# Fitting an antibody to the strands and helices of a YlxR protein

This site asks a binder to cover greasy side chains, pair with exposed backbone and accommodate nearby charges of both signs. The target is a YlxR family protein from Actinomycetota, possibly a single domain of it, and the binder is an antibody Fv.

Target: MTPRRTCIGCRRVRPQDELVRVARTAQGELVLSRRQPGRGAWLCPGSPVCLAAAERRGGFARALRASVSAEAVATLRERLGA

Starting antibody: VH: EVQLQESGPSLVKPSQTLSLTCSVTGDSIFEKYSSWIRKFPGNKLEYMGYIRRSGRTYYHPSLKSRISITRDTSKNQYYLQLNSVTTEDTATYYCASGFIEVWGAGTTVTVSS VL: DIVLTQSPATLSVTPGDSVSLSCRASQSIGDFLHWYQQKSHESPRLLIKYVYFLESGIPSRFSGSGSGTDFTLSINSVETEDFGMYFCQQNWGKGFTFGGGTKLEIK

The predicted pose of the binder on its target:
């Protein structure tokens, strides 16, 4: 059974295989990775609305329990095609 | 739904400039990446560059001195200009939108004297 | 540039076989890896984005796995319509590079 996770944007609960996992590197970048150890933030794939909502609420920093720069979020947005 | 169509010459002489147009319907290019990709004989794909909603461009380093990607938002079109072509630029040229999830039909361009 | 190396270059199979196509990146790219199919005389079609996520309309016999530098496209029970070229593509860097492709052909 696939674990269920909450999207940090829309707050809907979905199976984790329907969500992307965002992790923070030691350099403070946000990357998609299911294998990087540590905390993950889960987000609906291909949803600019969910990404924007997560940014407005400070959802990345909260989920990752780490500071997250606006530049890191902007870079992630580019890599997600938003 | 988004549809893309390439247009331009099928034959260009060496040292000339290749100019192609991508016409987009069903969406605005201001909402997405607008990309050019080419496929060489032998099935090798090369990502050439993009123009973003902001107007900011990226060009593959090997093409940076010869390539220009521009847009006309009122026509929902974007353009490829590749200067100083050689026979090595013979390829099928595709435009692609968004996260390269929608591709045009492709147009084959031969560079030959 | 981030180099994507696909193997094998050609994979000959009988319909009904299950297959795996490999893509390896020259540096870690997280999950920023996508798969395309291109059949003869057609434009490429996006199959899977971000390693795992099937595009709408893509049959469930396609799946993706991997992370970082090693990635696999799997086709469970190949159908005759699946023969063609398969490309991986990354968008970790500013330039979106493609792998050299794997040709899936009938045995």
């Amino acid at each position: 059974m696939t674990p269920r996770r909450t999207c940090i944007g829309c707050r809907r609960v979905r199976p984790q295989d329907e969500l992307v996992r965002v992790a923070r590197t030691a350099q403070g970048e946000l990357v998609l990775s299911r294998r990087q150890p540590g905390r993950g933030a889960w987000l609906c794939p291909g949803s600019p609305v969910c990404l924007a909502a997560a940014e407005r609420r400070g959802g990345f920093a909260r989920a990752l329990r780490a500071s997250v720069s606006a530049e890191a979020v902007a870079t992630l947005r580019e890599r997600l095609g938003a | 739904e988004v549809q893309l169509q390439e247009s331009g010459p099928s034959l260009v002489k060496p040292s000339q400039t290749l100019s192609l147009t991508c016409s987009v319907t069903g969406d605005s290019i201001f909402e997405k990446y607008s990309s050019w990709i080419r496929k060489f004989p032998g099935n090798k794909l090369e990502y050439m560059g993009y123009i973003r909603r902001s107007g900011r461009t990226y060009y593959h380093p090997s093409l940076k001195s010869r390539i220009s990607i521009t847009r006309d938002t009122s026509k929902n079109q974007y353009y490829l200009q590749l200067n100083s072509v050689t026979t090595e630029d013979t390829a099928t040229y595709y435009c692609a939108s968004g996260f390269i999830e929608v591709w045009g039909a492709g147009t084959t361009v031969t560079v030959s004297s | 540039d981030i180099v994507l190396t696909q193997s094998p270059a050609t994979l000959s199979v009988t319909p009904g076989d299950s297959v795996s196509l490999s893509c390896r990146a020259s540096q870690s790219i997280g999950d920023f890896l996508h798969w395309y199919q291109q059949k003869s005389h057609e434009s490429p079609r996006l199959l899977i984005k971000y390693v795992y996520f099937l595009e709408s309309g893509i049959p469930s016999r396609f799946s993706g796995s991997g992370s970082g530098t090693d990635f696999t496209l799997s086709i469970n029970s190949v159908e005759t319509e699946d023969f063609g070229m398969y490309f991986c593509q990354q968008n970790w860097g500013k330039g979106f590079t493609f792998g050299g492709g794997t040709k899936l052909e009938i045995k």

Nothing was measured: all structures and outcomes came from a predictive model. Each trial applied swaps to the template, the best design so far. Numbering is sequential along each chain, not by an antibody scheme, and residues without a heavy-chain or light-chain label are the target's.

## The strand and helix around L32 and R79

Trial 1 combined light-chain F32N and F53S. The first phenylalanine had rested against V31, L32 and R79, the second against E18, L19, V20 and P45. Predicted target engagement fell far below the template's. No reliable pose emerged, perhaps because small polar groups replaced both rings at once.

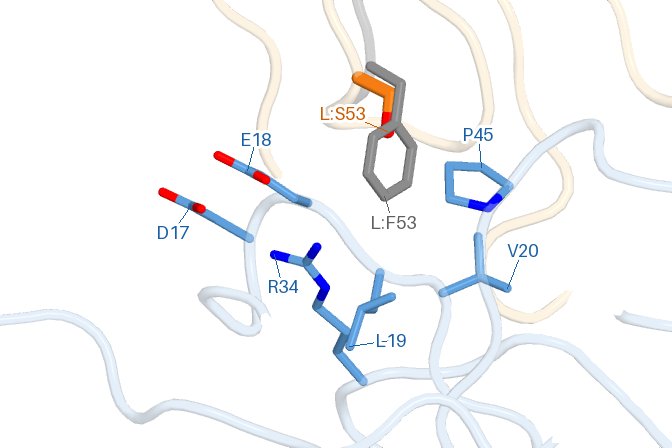
Light-chain F53S overlaid on the template's pose near E18, L19, V20 and P45, with the old side chain gray, the new orange and the target blue. These views use one predicted model apiece and draw its polar contacts as dashes; the description keeps to bonds found in a majority of the models.

Trial 2 paired heavy-chain Y33R with light-chain W92D. The tyrosine had touched E78 and G81 and hydrogen-bonded to E78's backbone; the tryptophan had covered V31 and R79, bonding to R79 through its backbone. The variant was predicted to be about as effective a binder. Arginine kept the hydrogen bond and added a salt bridge to E78, possibly offsetting an aspartate that only grazed R79.

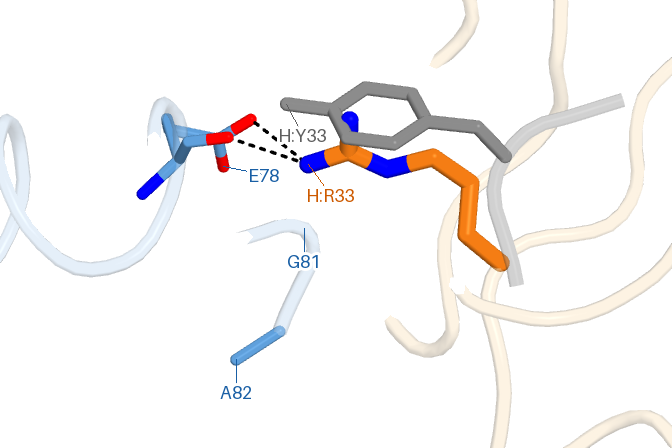
Heavy-chain Y33R beside E78, G81 and A82.

Trial 3 made light-chain W92Q alone, replacing that same ring over V31 and R79. This was expected to leave the antibody less able to bind. The backbone bond survived but the packing did not, and nothing evidently compensated.

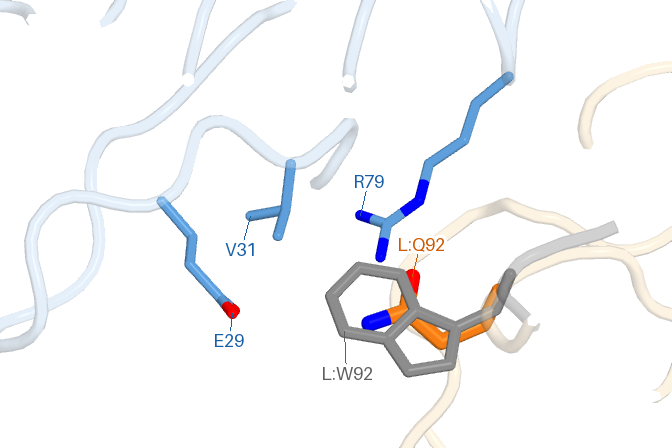
Light-chain W92Q near E29, V31 and R79.

Trial 4 combined light-chain D31Y and Y50K. The aspartate had lain against L32 and S33, hydrogen-bonding to the backbones of L32 and R34. The tyrosine had touched L32 and L80 and bonded to the backbones of R79 and L80. Computed engagement was greatly reduced, and the model settled on no pose. Lysine probably suits those leucines poorly, though either swap could be responsible.

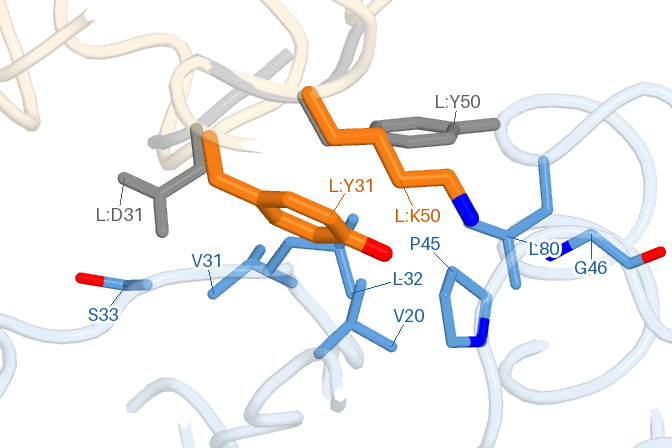
Light-chain D31Y and Y50K overlaid on the template's pose near L32, S33 and L80.

Trial 5 paired light-chain D31Y, again at the strand, with light-chain N91K, whose asparagine had bonded to R79's backbone. The prediction was a far weaker binder, without a dependable pose. Tyrosine may crowd the strand, or lysine may repel R79.

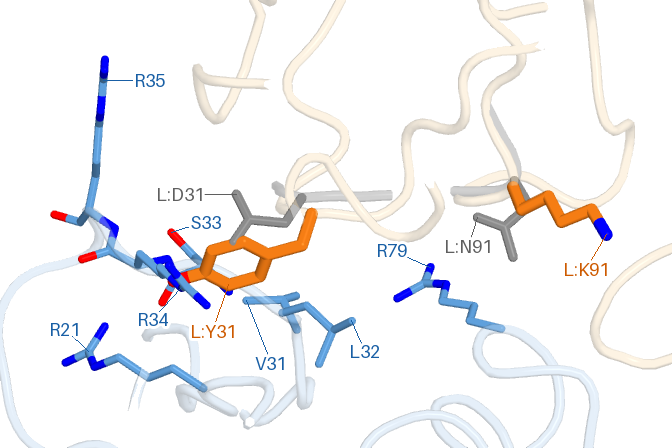
Light-chain D31Y and N91K overlaid on the template's pose near L32, R34 and R79.

## The heavy chain at E78

Trial 6 combined heavy-chain Y33N, removing the ring at E78 and G81, with light-chain G30L, where glycine had skimmed L32. The antibody was expected to be much less able to bind. Asparagine retained only G81, while leucine reached V31 and heavy-chain R53 met A82. Losing contact with E78 may have mattered, but the swaps were not separated.

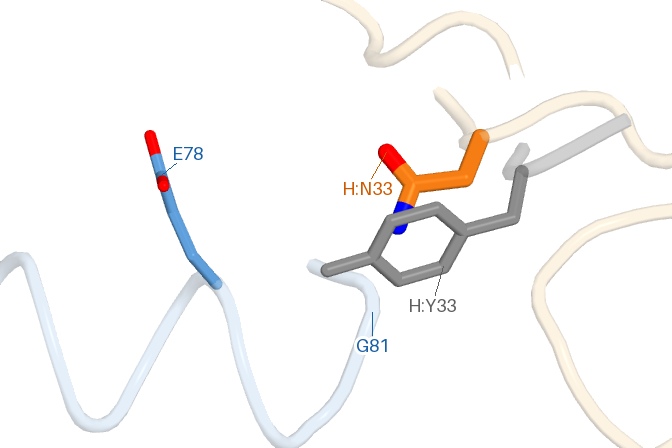
Heavy-chain Y33N beside E78 and G81.

Trial 7 made heavy-chain R52S, replacing an arginine salt-bridged to E78. Predicted engagement was reduced. Serine made no lasting contact, suggesting that the charge pair helped this template.

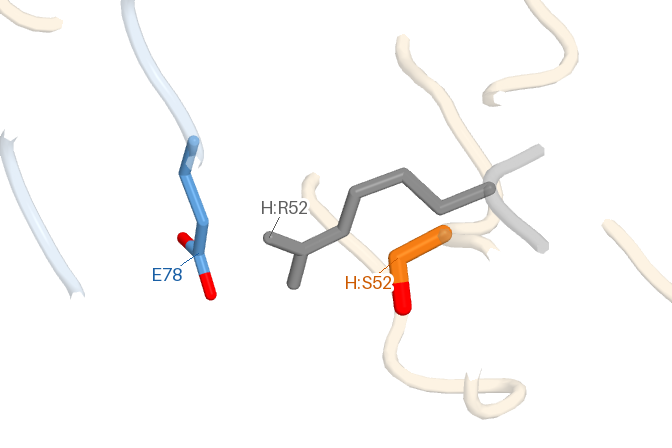
Heavy-chain R52S opposite E78.

## The hydrophobic patches at L32 and P45

Trial 8 tried light-chain F32W and F53M, exchanging the rings that faced L32 and P45, respectively. The variant was modelled as a weaker binder. Tryptophan left V31 and reached L76 and L80; methionine left V20, while light-chain Y50 gained V20 and P45. These contacts do not clearly explain the decline.

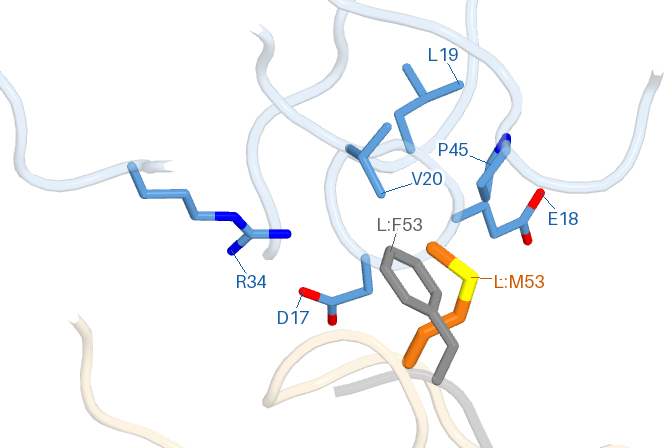
Light-chain F53M near E18, L19, V20 and P45.

Trial 9 combined light-chain F32V and N91D, changing the ring over V31, L32 and R79 and the amide bonded to R79's backbone. Expected binding ability dropped sharply, and no convincing pose remained. Aspartate cannot donate a hydrogen bond to a backbone carbonyl as asparagine can, which may have contributed.

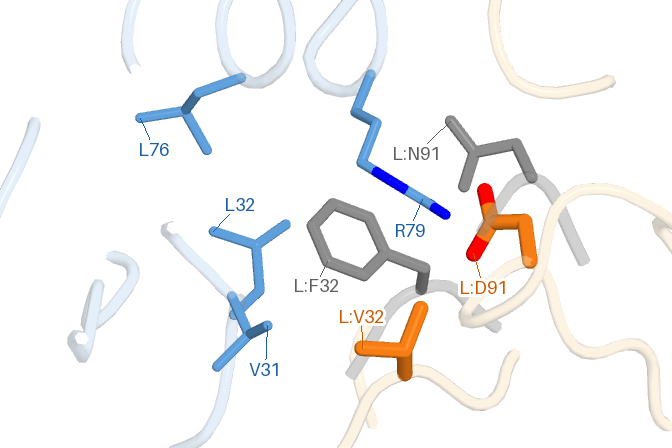
Light-chain F32V and N91D near V31, L32, L76 and R79.

Trial 10 made light-chain F53I alone, at the ring covering E18, L19, V20 and P45. Predicted engagement improved, and this became the template. Isoleucine kept all but V20, and light-chain Y50 extended onto V20 and P45. The smaller residue may have let that tyrosine settle, although the same rearrangement had not sufficed in trial 8.

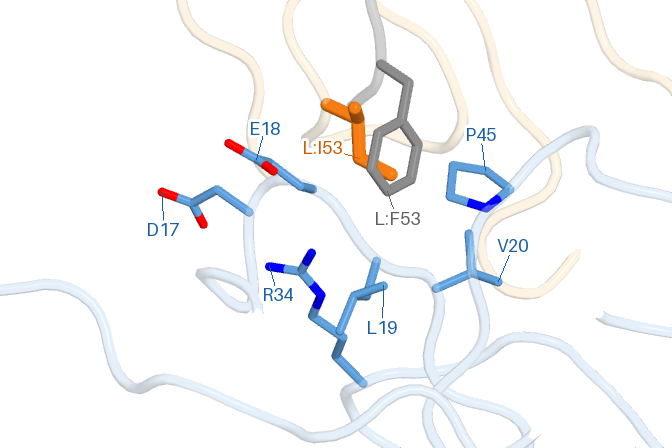
Light-chain F53I near E18, L19, V20 and P45.

Trial 11 paired heavy-chain I100R, at a position without steady target contact, with light-chain F32V, whose ring now touched L32 and R79. The variant was predicted to bind more strongly, and both swaps were kept. Valine preserved those contacts, and arginine found no steady partner. Light-chain Y50 regained its bond to R79's backbone, while heavy-chain F99 lost a contact with R79. The restored bond may have helped, but neither swap can be credited alone.

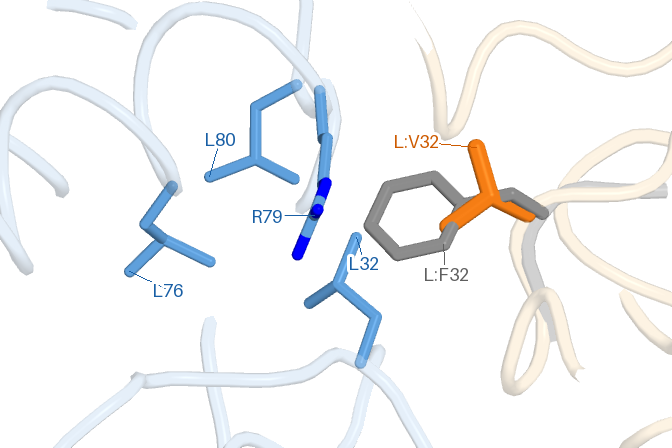
Light-chain F32V near L32, L76, R79 and L80.

## Around V31 and R79

Trial 12 combined light-chain G30Y and W92Q. Glycine had brushed L32 and S33; tryptophan still packed against and bonded to R79 but no longer covered V31. The antibody was expected to be better able to bind, and both swaps entered the template. Tyrosine lay over V31 and S33, while glutamine maintained the R79 contacts. Unlike in trial 3, glutamine sacrificed no packing, so the new ring plausibly supplied the gain, though it was never tested alone.

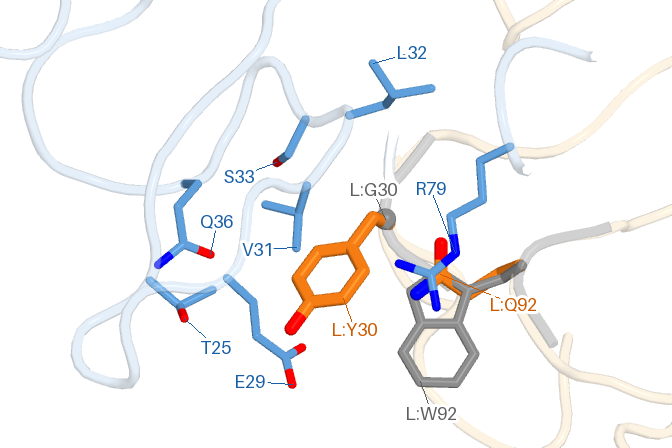
Light-chain G30Y and W92Q near V31, S33 and R79.

Trial 13 paired heavy-chain R52S with light-chain N91A, replacing the residues bonded to E78 and to R79's backbone. Computed engagement was comparable, so the template stayed. Serine lost E78 and alanine scarcely reached R79. The contacts do not explain this tolerance; perhaps this template relied less on the salt bridge.

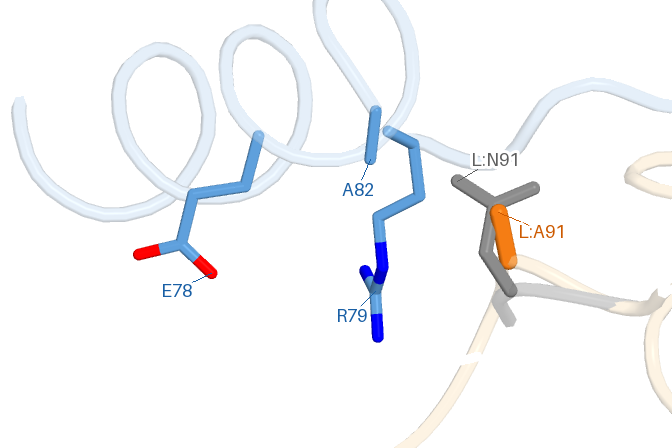
Light-chain N91A near E78, R79 and A82.

Trial 14 tried light-chain D31E and Q92H, at the residues bonded to the L32–R34 backbone and to R79. The variant was predicted to bind about equally well and was not kept. Glutamate preserved the backbone bonds, shifting its packing from L32 to R34, and histidine added a hydrogen bond to R79. Retained backbone pairing probably mattered more than these details.

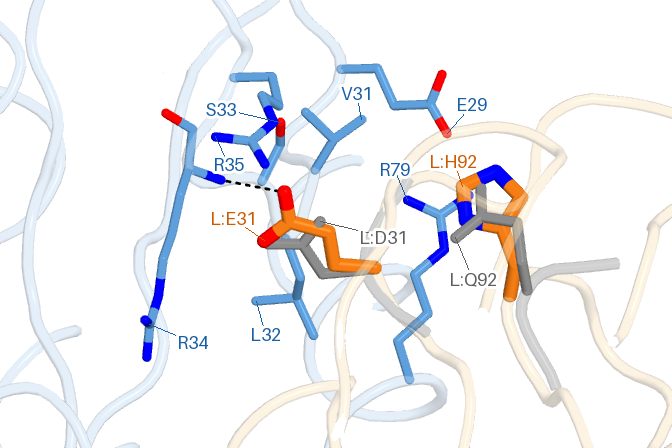
Light-chain D31E and Q92H near L32, R34 and R79.

## CDR-L2 and CDR-H3

Trial 15 made light-chain I53D, where isoleucine had touched E18, L19 and P45. Expected binding ability was essentially unchanged, as was the template. Aspartate sat against D17 and E18, an unpromising match of charges. New contacts from light-chain Y52 to D17 and heavy-chain Y50 to E78 may have compensated.

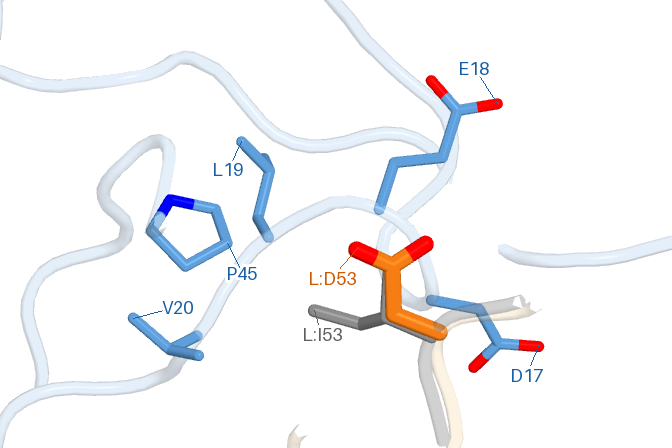
Light-chain I53D near D17, E18, L19 and P45.

Trial 16 combined light-chain V32D and Y50T. Valine had touched L32; tyrosine had spanned V20, L32, P45 and L80 and bonded to R79's backbone. Predicted engagement was reduced. Aspartate hardly met L32 or R79, and threonine kept only V20 and L32. Heavy-chain R52 lost E78 and approached the like-charged R77, and light-chain Q92 lost R79, suggesting a loosened hold on the helix.

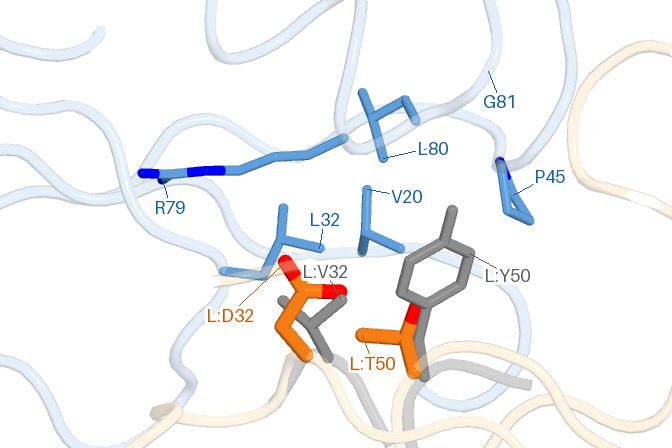
Light-chain V32D and Y50T near V20, L32, P45, R79 and L80.

Trial 17 made light-chain V51A, where valine had no persistent contact. The variant was modelled as a similarly effective binder and was set aside. Alanine also stayed clear of the target, and new contacts from neighbors to D17, L19 and P45 apparently added little.

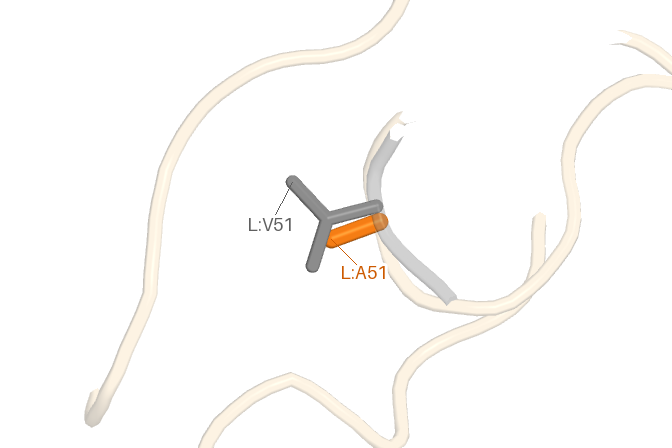
Light-chain V51A, with no target residue close enough to draw.

Trial 18 paired heavy-chain G98N and F99A. Glycine had made no regular contact, and phenylalanine had leaned on G81. The antibody was expected to be about as able to bind, and the template stood. Both replacements merely grazed G81, with asparagine also near A82, suggesting that this edge contributed little.

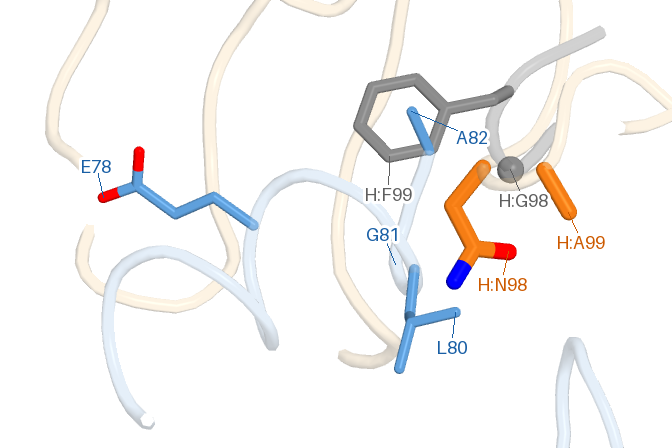
Heavy-chain G98N and F99A near E78, L80, G81 and A82.

## The interface as a whole

The best design came from trial 12 and carried heavy-chain I100R with light-chain G30Y, F32V, F53I and W92Q. It was predicted to bind far better than the starting antibody, with a confidently modelled interface.

Final antibody: VH: EVQLQESGPSLVKPSQTLSLTCSVTGDSIFEKYSSWIRKFPGNKLEYMGYIRRSGRTYYHPSLKSRISITRDTSKNQYYLQLNSVTTEDTATYYCASGFREVWGAGTTVTVSS VL: DIVLTQSPATLSVTPGDSVSLSCRASQSIYDVLHWYQQKSHESPRLLIKYVYILESGIPSRFSGSGSGTDFTLSINSVETEDFGMYFCQQNQGKGFTFGGGTKLEIK

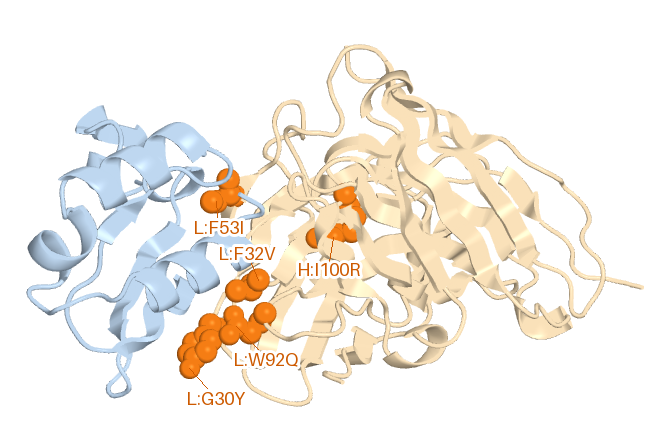
The final complex, with the target pale blue, the antibody pale orange and side chains changed from the start as orange spheres.

The predictions favored an interface carried mainly by the light chain. There, Y50 spanned the hydrophobic surface, flanked by compact nonpolar residues at 32 and 53, although 53 later tolerated aspartate. Light-chain position 31 accepted either acidic residue while pairing with the strand's backbone, and tyrosine at light-chain 30 with glutamine at 92 covered V31 and R79. Facing E78, the predictions favored tyrosine or arginine at heavy-chain 33 and, at least initially, arginine at heavy-chain 52.

They disfavored replacing light-chain Y50, putting tyrosine at light-chain 31, placing a charge at light-chain 91, or making light-chain 32 polar. Each of those warnings came from paired swaps, so none is pinned to one residue alone.